Fitting a nanobody to fungal cytochrome c oxidase subunit 6

The chemical problem at this site was that a few nonpolar side chains sat among many charged ones, mostly glutamates, on a largely helical surface. A binder had to cover the greasy parts without stripping water from charges it could not pair. The target was subunit 6 of mitochondrial cytochrome c oxidase from fungi, and the binder was a nanobody. Nothing here was measured: the structures were predicted, and each reported effect rests on a computed assessment of the interface.

Target sequence: MSHSQDRNNFESFNEKYEKFFKNVEDLFELQRGLNNAFAYDFVPMPSVIEEALRAARRVNDFPTAVRIFEGIKHKVKNKKQYQQYLDELKSLREELGISLKEELM

Starting nanobody: QVQLQESGGGLVQPGGSLRLSCAASGSTSPPYAMGWYRQVPGKERELVATIFRSNLALFADSARGRFTISRGNAKNTVYLQMNNLKPEDTAVYYCWSRLSPRSYERTWGQGTQVTVSS

The predicted pose of the binder on its target:
Amino acid sequence: MSHSQDRNNFESFNEKYEKFFKNVEDLFELQRGLNNAFAYDFVPMPSVIEEALRAARRVNDFPTAVRIFEGIKHKVKNKKQYQQYLDELKSLREELGISLKEELM
Amino acid sequence: QVQLQESGGGLVQPGGSLRLSCAASGSTSPPYAMGWYRQVPGKERELVATIFRSNLALFADSARGRFTISRGNAKNTVYLQMNNLKPEDTAVYYCWSRLSPRSYERTWGQGTQVTVSS
């Protein structure tokens, strides 16, 4: 199948993983999906991150939610872009009760 | 429900610039995300750029460095500034919006033609 084109297409990547995380209900599948998504050169769009965070809440696994933010932090170009992601996701993070690693000490 | 009005397309010479505009109406709050796709006949639509309420801007590789995206003061309007245009940028450019991060659905504009030709 056309696997190499899908790996390099930012639109199809985000659509695929948004759908995946919206529907996942099992911790192991969630973690597998996160490993696969973060292996790409892309930084997932905030909408993909939102669905992953909701999935982490749905499976009741707080450490996974914290690690999602650490993953974004390592993939963005600079601190400004990371802050923009945090700003975009602030309302959701507050809704779900998620703390950042730096807030946990 | 959101309605999108696009403007700014047209004919331009190689090396020229165009600024596309798209205004969203019919909502009491700014869309979660707005952006642009483009489509050359016979090919799949290509995402060009997306901008979020926080002004986070994400670009496809084809647009990086030559295009910029911004939102107007009320955040219901998005602009795509296209510089150093090349014939391969010729396409129908579609504005799109996504009202909420909880909705899978996207609203599309009618498209505006950009033609780059000598």
């Amino acid at each position: 199948m056309s696997h190499s084109q899908d790996r390099n297409n930012f639109e199809s990547f985000n659509e695929k993983y948004e759908k995946f995380f919206k529907n996942v209900e099992d911790l192991f599948e969630l973690q597998r999906g996160l490993n696969n998504a973060f292996a790409y050169d892309f930084v997932p769009m905030p909408s993909v991150i939102e669905e992953a965070l909701r999935a982490a809440r749905r499976v009741n696994d707080f450490p996974t939610a914290v690690r999602i933010f650490e993953g974004i932090k390592h993939k963005v170009k600079n601190k400004k872009q990371y802050q923009q992601y945090l700003d975009e996701l602030k309302s959701l993070r507050e809704e779900l009760g998620i703390s950042l690693k730096e807030e946990l000490m | 429900q959101v309605q999108l009005q696009e403007s700014g397309g047209g004919l331009v010479q190689p090396g020229g610039s165009l600024r596309l505009s798209c205004a969203a109406s019919g909502s009491t709050s700014p869309p979660y995300a707005m952006g642009w796709y483009r489509q050359v006949p016979g090919k799949e639509r290509e995402l060009v750029a997306t901008i979020f309420r926080s002004n986070l801007a994400l670009f496809a590789d084809s647009a990086r460095g030559r295009f910029t995206i911004s939102r107007g003061n009320a955040k219901n309007t998005v602009y795509l500034q296209m510089n150093n245009l090349k014939p391969e940028d010729t396409a129908v450019y579609y504005c799109w919006s996504r009202l909420s991060p909880r909705s899978y659905e996207r609203t599309w504009g009618q498209g505006t033609q950009v033609t780059v030709s000598s």

Numbering runs sequentially along each chain, not by an antibody scheme. Each step made one nanobody mutation in the current lead, meaning the best design up to that point, and was judged against it.

The first step was R to D at position 102, in CDR3. The arginine lay against the target's R54 despite their like charges. Engineered into the current lead, the mutation was predicted to loosen binding sharply, and it was dropped. No reliable pose emerged. Pairing an acid with R54 looks sensible on paper, but aspartate is short, and it may have lost the packing while bringing negative charge near the target's E50.

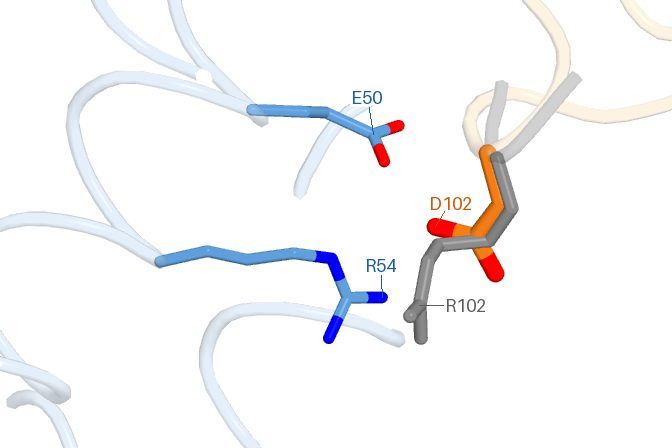
R to D at position 102, laid onto the earlier pose near E50 and R54, with the old side chain gray, the new one orange and target residues blue. Throughout, dashed lines are the polar contacts of just the one model drawn; the description keeps to bonds found in a majority of the models.

Next came S to N at position 54, in CDR2. The serine hydrogen bonded to the backbone of the target's Q84, and to E88 through both its side chain and its backbone. In the asparagine variant, predicted recognition of the target was far poorer. The complex could not be modelled with confidence. Asparagine can also hydrogen bond, but its larger amide probably did not fit the geometry that suited a hydroxyl.

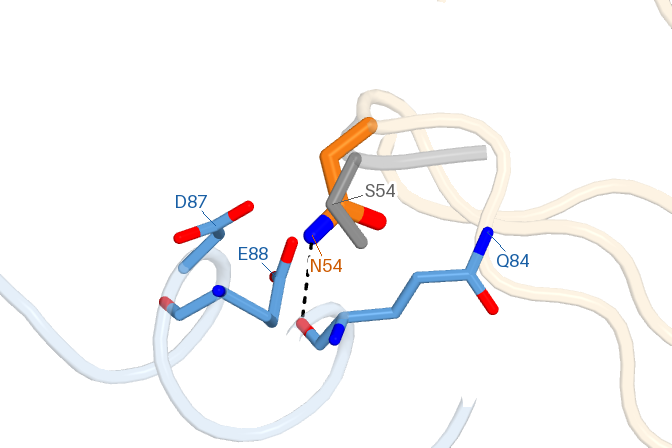
S to N at position 54, with the target's Q84, D87 and E88.

Another step tried R to Y at position 102, again replacing the arginine that rested on the target's R54. As a result, predicted affinity was lost, though less than with aspartate. The pose was again uncertain. A neutral ring removed the like-charge pairing and still did worse, which suggested that arginine's reach or positive charge was useful on this acidic surface.

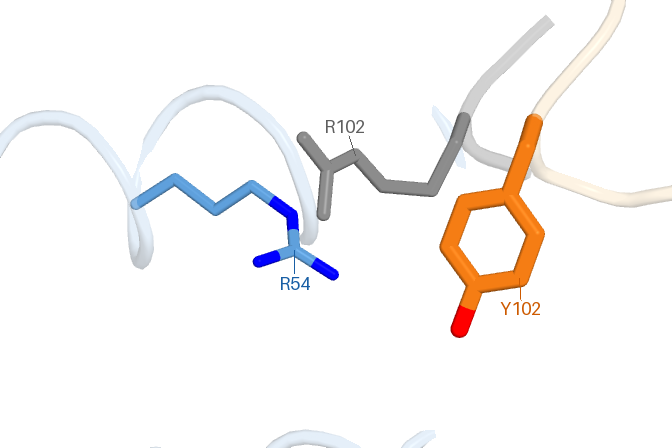
R to Y at position 102, beside the target's R54.

Then came F to M at position 52, in CDR2, where the phenyl ring sat on the target's M45, P46 and E88. The computed effect on the binder's hold was a plain loosening, so the starting design stayed in front. There was no dependable pose to inspect. Methionine is hydrophobic too, but a flexible chain may be a poor substitute for a flat, rigid face.

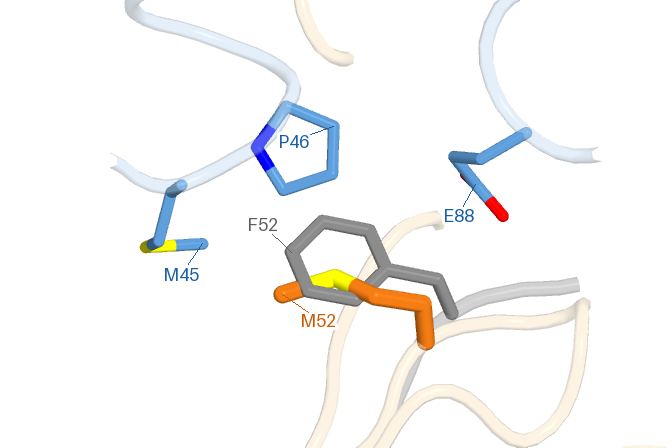
F to M at position 52, with the target's M45, P46 and E88.

When it came to F to W at position 52, replacing the same ring over the target's M45, P46 and E88, predicted binding got much better. This variant became the current lead. Tryptophan touched the same residues, presumably covering them more fully. Elsewhere, the binder's L47 gained a backbone hydrogen bond to the target's N8 and its S54 settled against Q84, while the binder's Y32 and R98 let go of the target's S47.

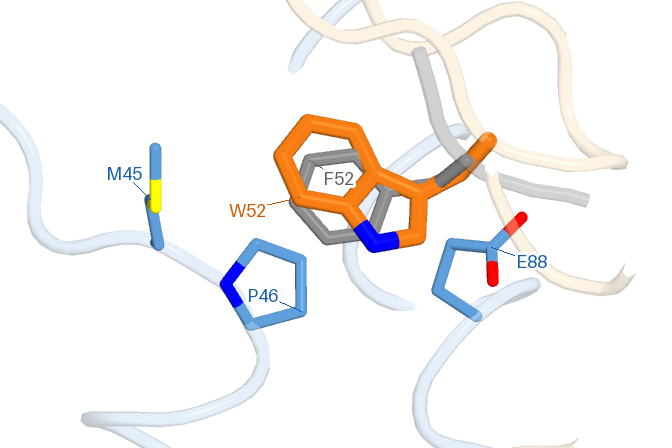
F to W at position 52, with the target's M45, P46 and E88.

The following step was R to V at position 53, in CDR2. The arginine's contact was a hydrogen bond from its backbone to the target's E88. Introduced into the current lead, valine was predicted to weaken binding severely, and it left no trustworthy pose. Valine has the same backbone groups, so the contact alone did not explain this. Its branching may have distorted the loop, or the lost positive charge may have mattered.

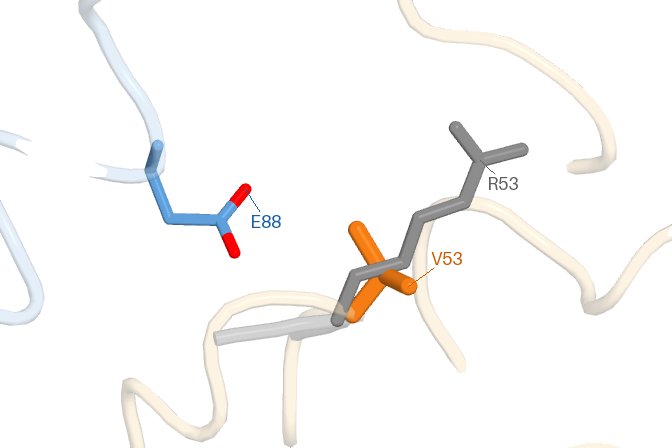
R to V at position 53, laid onto the earlier pose beside the target's E88.

Position 54 came up again with S to L. The serine was tucked against the target's Q84 and E88 and hydrogen bonded to both. In the leucine variant, modelled recognition was much poorer, and no convincing complex formed. Leucine both removed the hydroxyl and added bulk, a likely mismatch for a close polar fit against a helix.

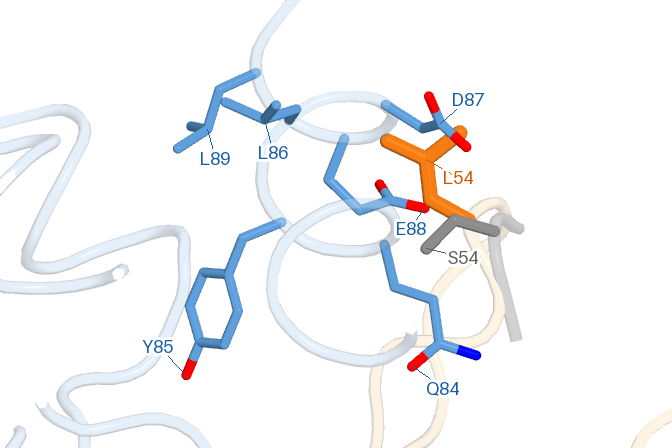
S to L at position 54, laid onto the earlier pose beside the target's Q84 through L89.

The next mutation was Y to R at position 32, in CDR1. By now the tyrosine only grazed the target's P46 and E88. With this change, predicted affinity was gained, and the variant took over as the current lead. The arginine formed salt bridges with the target's E50 and E88 and hydrogen bonded to the E88 backbone. An underused ring had given way to a long cation able to reach both carboxylates, which was the likely source of the gain. The binder's W52 and R98 also picked up the target's S47, while its E44 lost touch with D6.

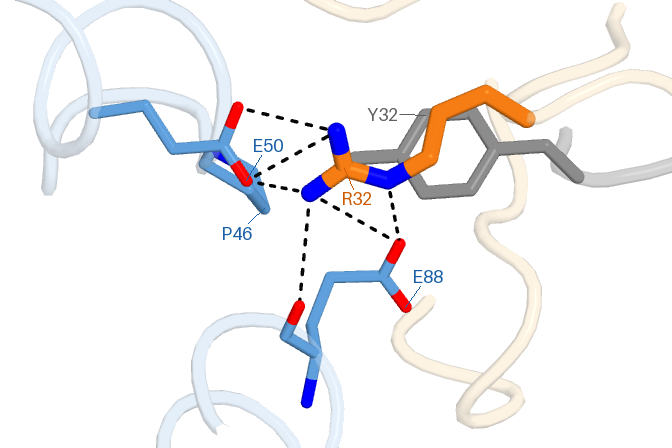
Y to R at position 32, with the target's P46, E50 and E88.

After that came Y to H at position 104, in CDR3. In the current lead, the tyrosine lay along the target's E18, K19 and K22 and hydrogen bonded to the backbone of E18 and K19. The predicted hold was neither appreciably tighter nor looser, so tyrosine stayed. Histidine kept only the packing on E18. The other contacts apparently contributed little, however good they looked in the model.

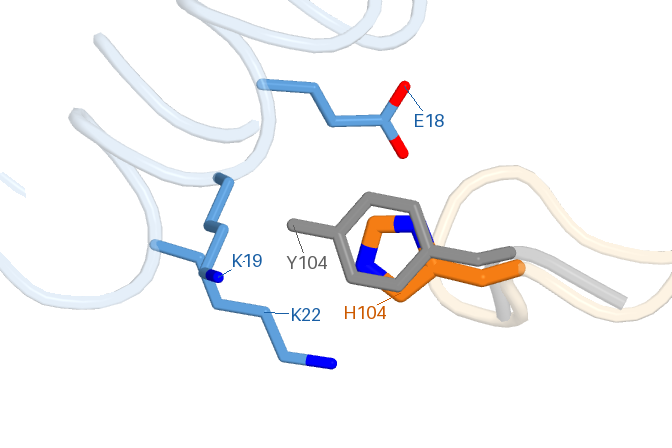
Y to H at position 104, with the target's E18, K19 and K22.

As for S to T at position 54, the serine being replaced touched the target's Q84, D87 and E88 and hydrogen bonded to Q84 and E88. Predicted binding got worse, though less so than with asparagine or leucine. Threonine kept those hydrogen bonds but lost the packing on Q84, and the binder's neighboring R53 lost its backbone bond to E88. Even an extra methyl group seemed enough to nudge the loop.

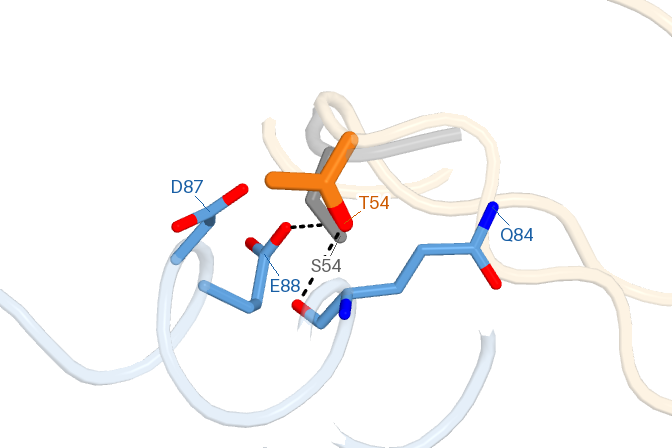
S to T at position 54, with the target's Q84, D87 and E88.

The next step made F to I at position 59, in CDR2, where the ring just brushed the target's F10. Built into the current lead, the mutation greatly loosened predicted binding and was discarded. Isoleucine made no consistent contact with the target. So faint a lost contact hardly accounts for the drop, and the phenylalanine may instead have supported the nanobody's own structure.

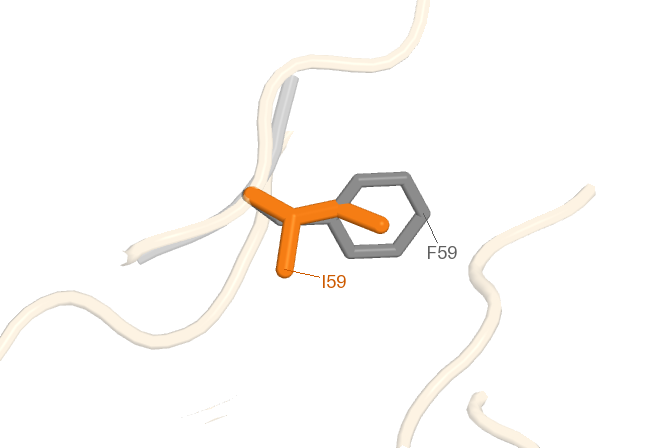
F to I at position 59, with no target residue close enough to be drawn.

Then came L to Q at position 56, in CDR2. The leucine nestled among the target's P46, Q81, Q84 and Y85. In the glutamine variant, computed recognition was far poorer, and the binder could not be placed reliably. Despite the target glutamines nearby, this spot probably needed a nonpolar group against the proline and tyrosine rings, where an amide would be costly to bury.

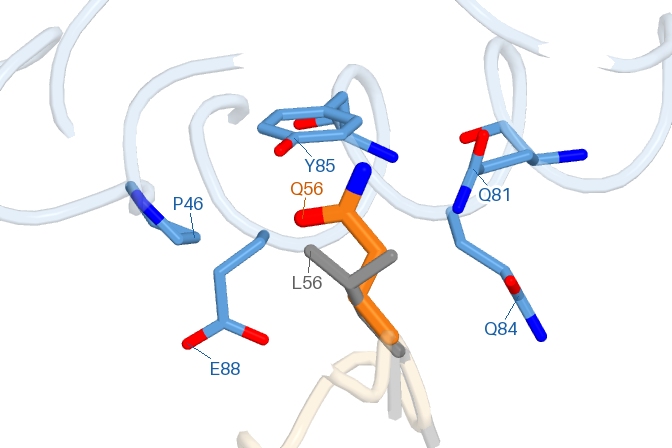
L to Q at position 56, laid onto the earlier pose among the target's P46, Q81, Q84, Y85 and E88.

Close by in CDR2 was L to F at position 58, replacing a leucine that rested on the target's F10 and M45. The result was a gain in predicted affinity, and this became the current lead. Phenylalanine kept both contacts and extended to P46 and Y85, apparently filling out the hydrophobic patch. The binder's T50 also met the target's M45, its P101 met S47, and its R102 formed a salt bridge with E51, although its R98 lost the hydrogen bond to S47.

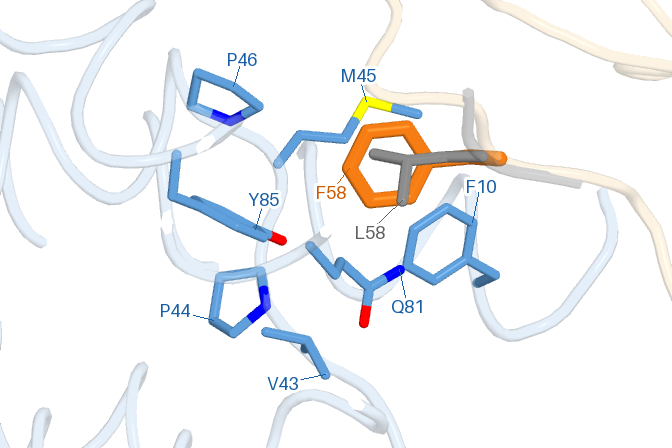
L to F at position 58, with the target's F10, V43, P44, M45, P46, Q81 and Y85.

The following step was W to F at position 52, restoring the original residue where tryptophan now covered the target's P46, S47 and E88. The modelled hold was much looser, and tryptophan was kept. Phenylalanine touched M45, P46 and E88 but not S47, which the binder's P101 also left. The new ring at position 58 evidently did not make the larger ring at 52 dispensable.

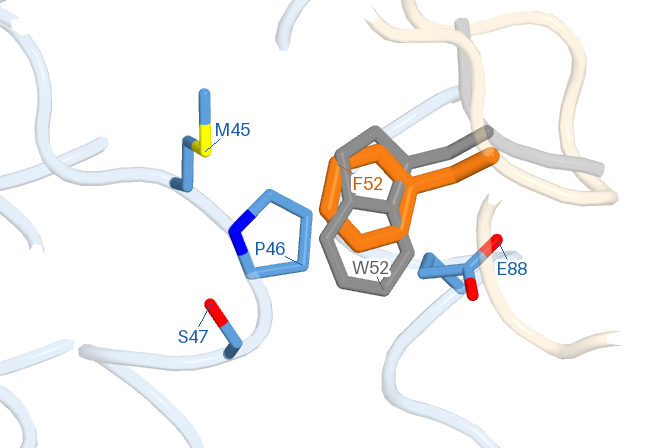
W to F at position 52, with the target's M45, P46, S47 and E88.

With R to F at position 32, the residue removed was the arginine bridging the target's E50 and E88. Predicted binding got far worse. The ring made only glancing contact with E88, the pose shifted, and the binder's CDR3 lost its links to the target's K22, S47 and E51. Since tyrosine had also fared worse than arginine here, charge pairing seemed to matter more than aromatic bulk.

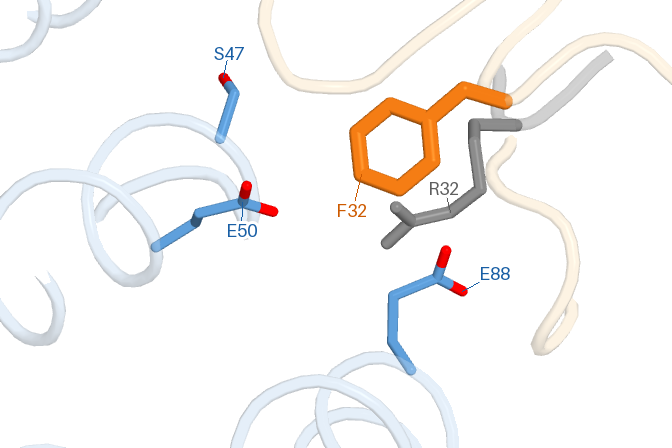
R to F at position 32, with the target's S47, E50 and E88.

Next was L to M at position 56, where the leucine lay on the target's P46, Q84 and Y85. Placed in the current lead, methionine was predicted to loosen binding, though less than glutamine had. It touched the same residues, but the binder's S54 lost its hydrogen bond to the Q84 backbone, and CDR3 contacts with the target's S47 and E51 disappeared. Leucine's branched shape probably counted as well as its hydrophobicity.

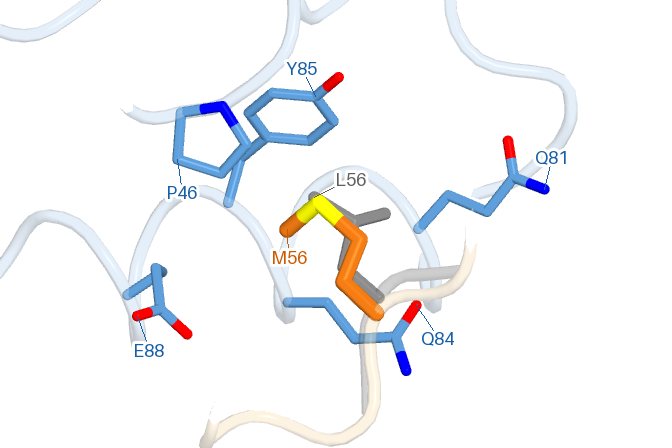
L to M at position 56, with the target's P46, Q81, Q84, Y85 and E88.

Another step made R to S at position 106, in CDR3, where the arginine only skimmed the target's E11 and E15. In this variant, predicted recognition was essentially intact, and the current lead stood. Serine had no lasting target contact. The binder's Y37 and T50 left the target's E11 and M45, while its E44 gained contact with D6 and a salt bridge with R7. These shifts may have offset each other, or simply mattered little.

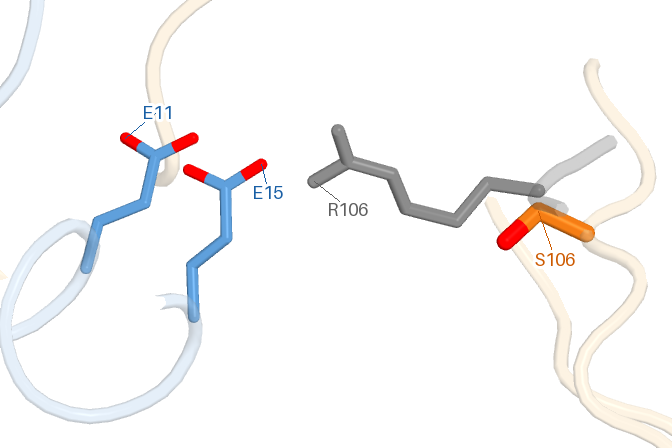
R to S at position 106, with the target's E11 and E15.

Then came G in place of W at position 52, removing the ring that lay over the target's P46, S47 and E88. As a result, much of the predicted affinity was lost. Glycine scarcely reached E88, and the pose moved, with the binder's R102 trading the target's E51 for E95. The tryptophan appeared to help set the position of the whole nanobody.

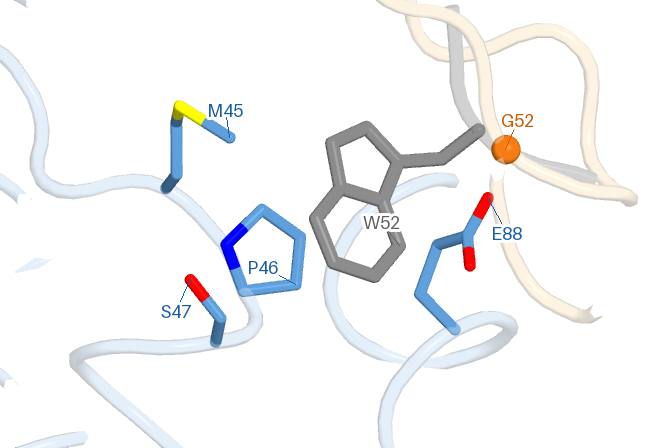
W to G at position 52, with the target's M45, P46, S47 and E88.

The best design overall carried F to W at position 52, Y to R at position 32 and L to F at position 58. It was predicted to bind far better than the start, with a confidently modelled interface.

Final nanobody: QVQLQESGGGLVQPGGSLRLSCAASGSTSPPRAMGWYRQVPGKERELVATIWRSNLAFFADSARGRFTISRGNAKNTVYLQMNNLKPEDTAVYYCWSRLSPRSYERTWGQGTQVTVSS

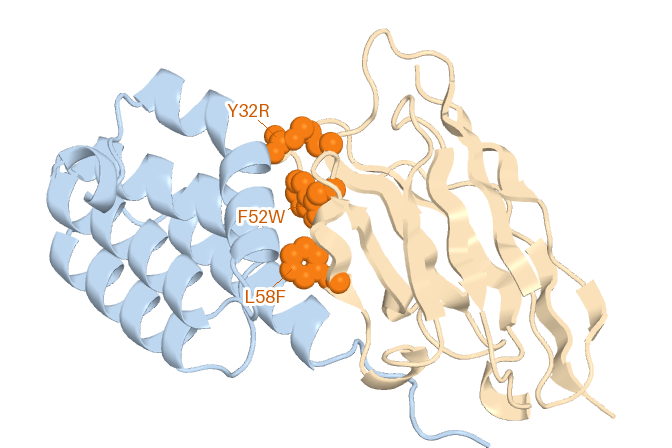
The whole final complex, with the target pale blue, the binder pale orange and the side chains that differ from the start as orange spheres.

For this target, the predictions favored a closely fitted CDR2 with positive charge around it. The binder did best with tryptophan at 52 over the target's P46, S47 and E88, leucine at 56 against P46, Q84 and Y85, and phenylalanine at 58 across F10, M45, P46 and Y85. Serine at 54 suited the polar fit against the target's Q84 and E88, and arginine at 32 paired with E50 and E88. Arginines at 53 and 102 and phenylalanine at 59 were also worth keeping, for less certain reasons, while 104 and 106 each tolerated the substitution tried.

The predictions argued against smaller side chains at 52, anything bulkier than serine at 54, polar or unbranched replacements at 56, and a neutral ring at 32. They also discouraged putting an acid at 102 merely because the target's R54 lay nearby.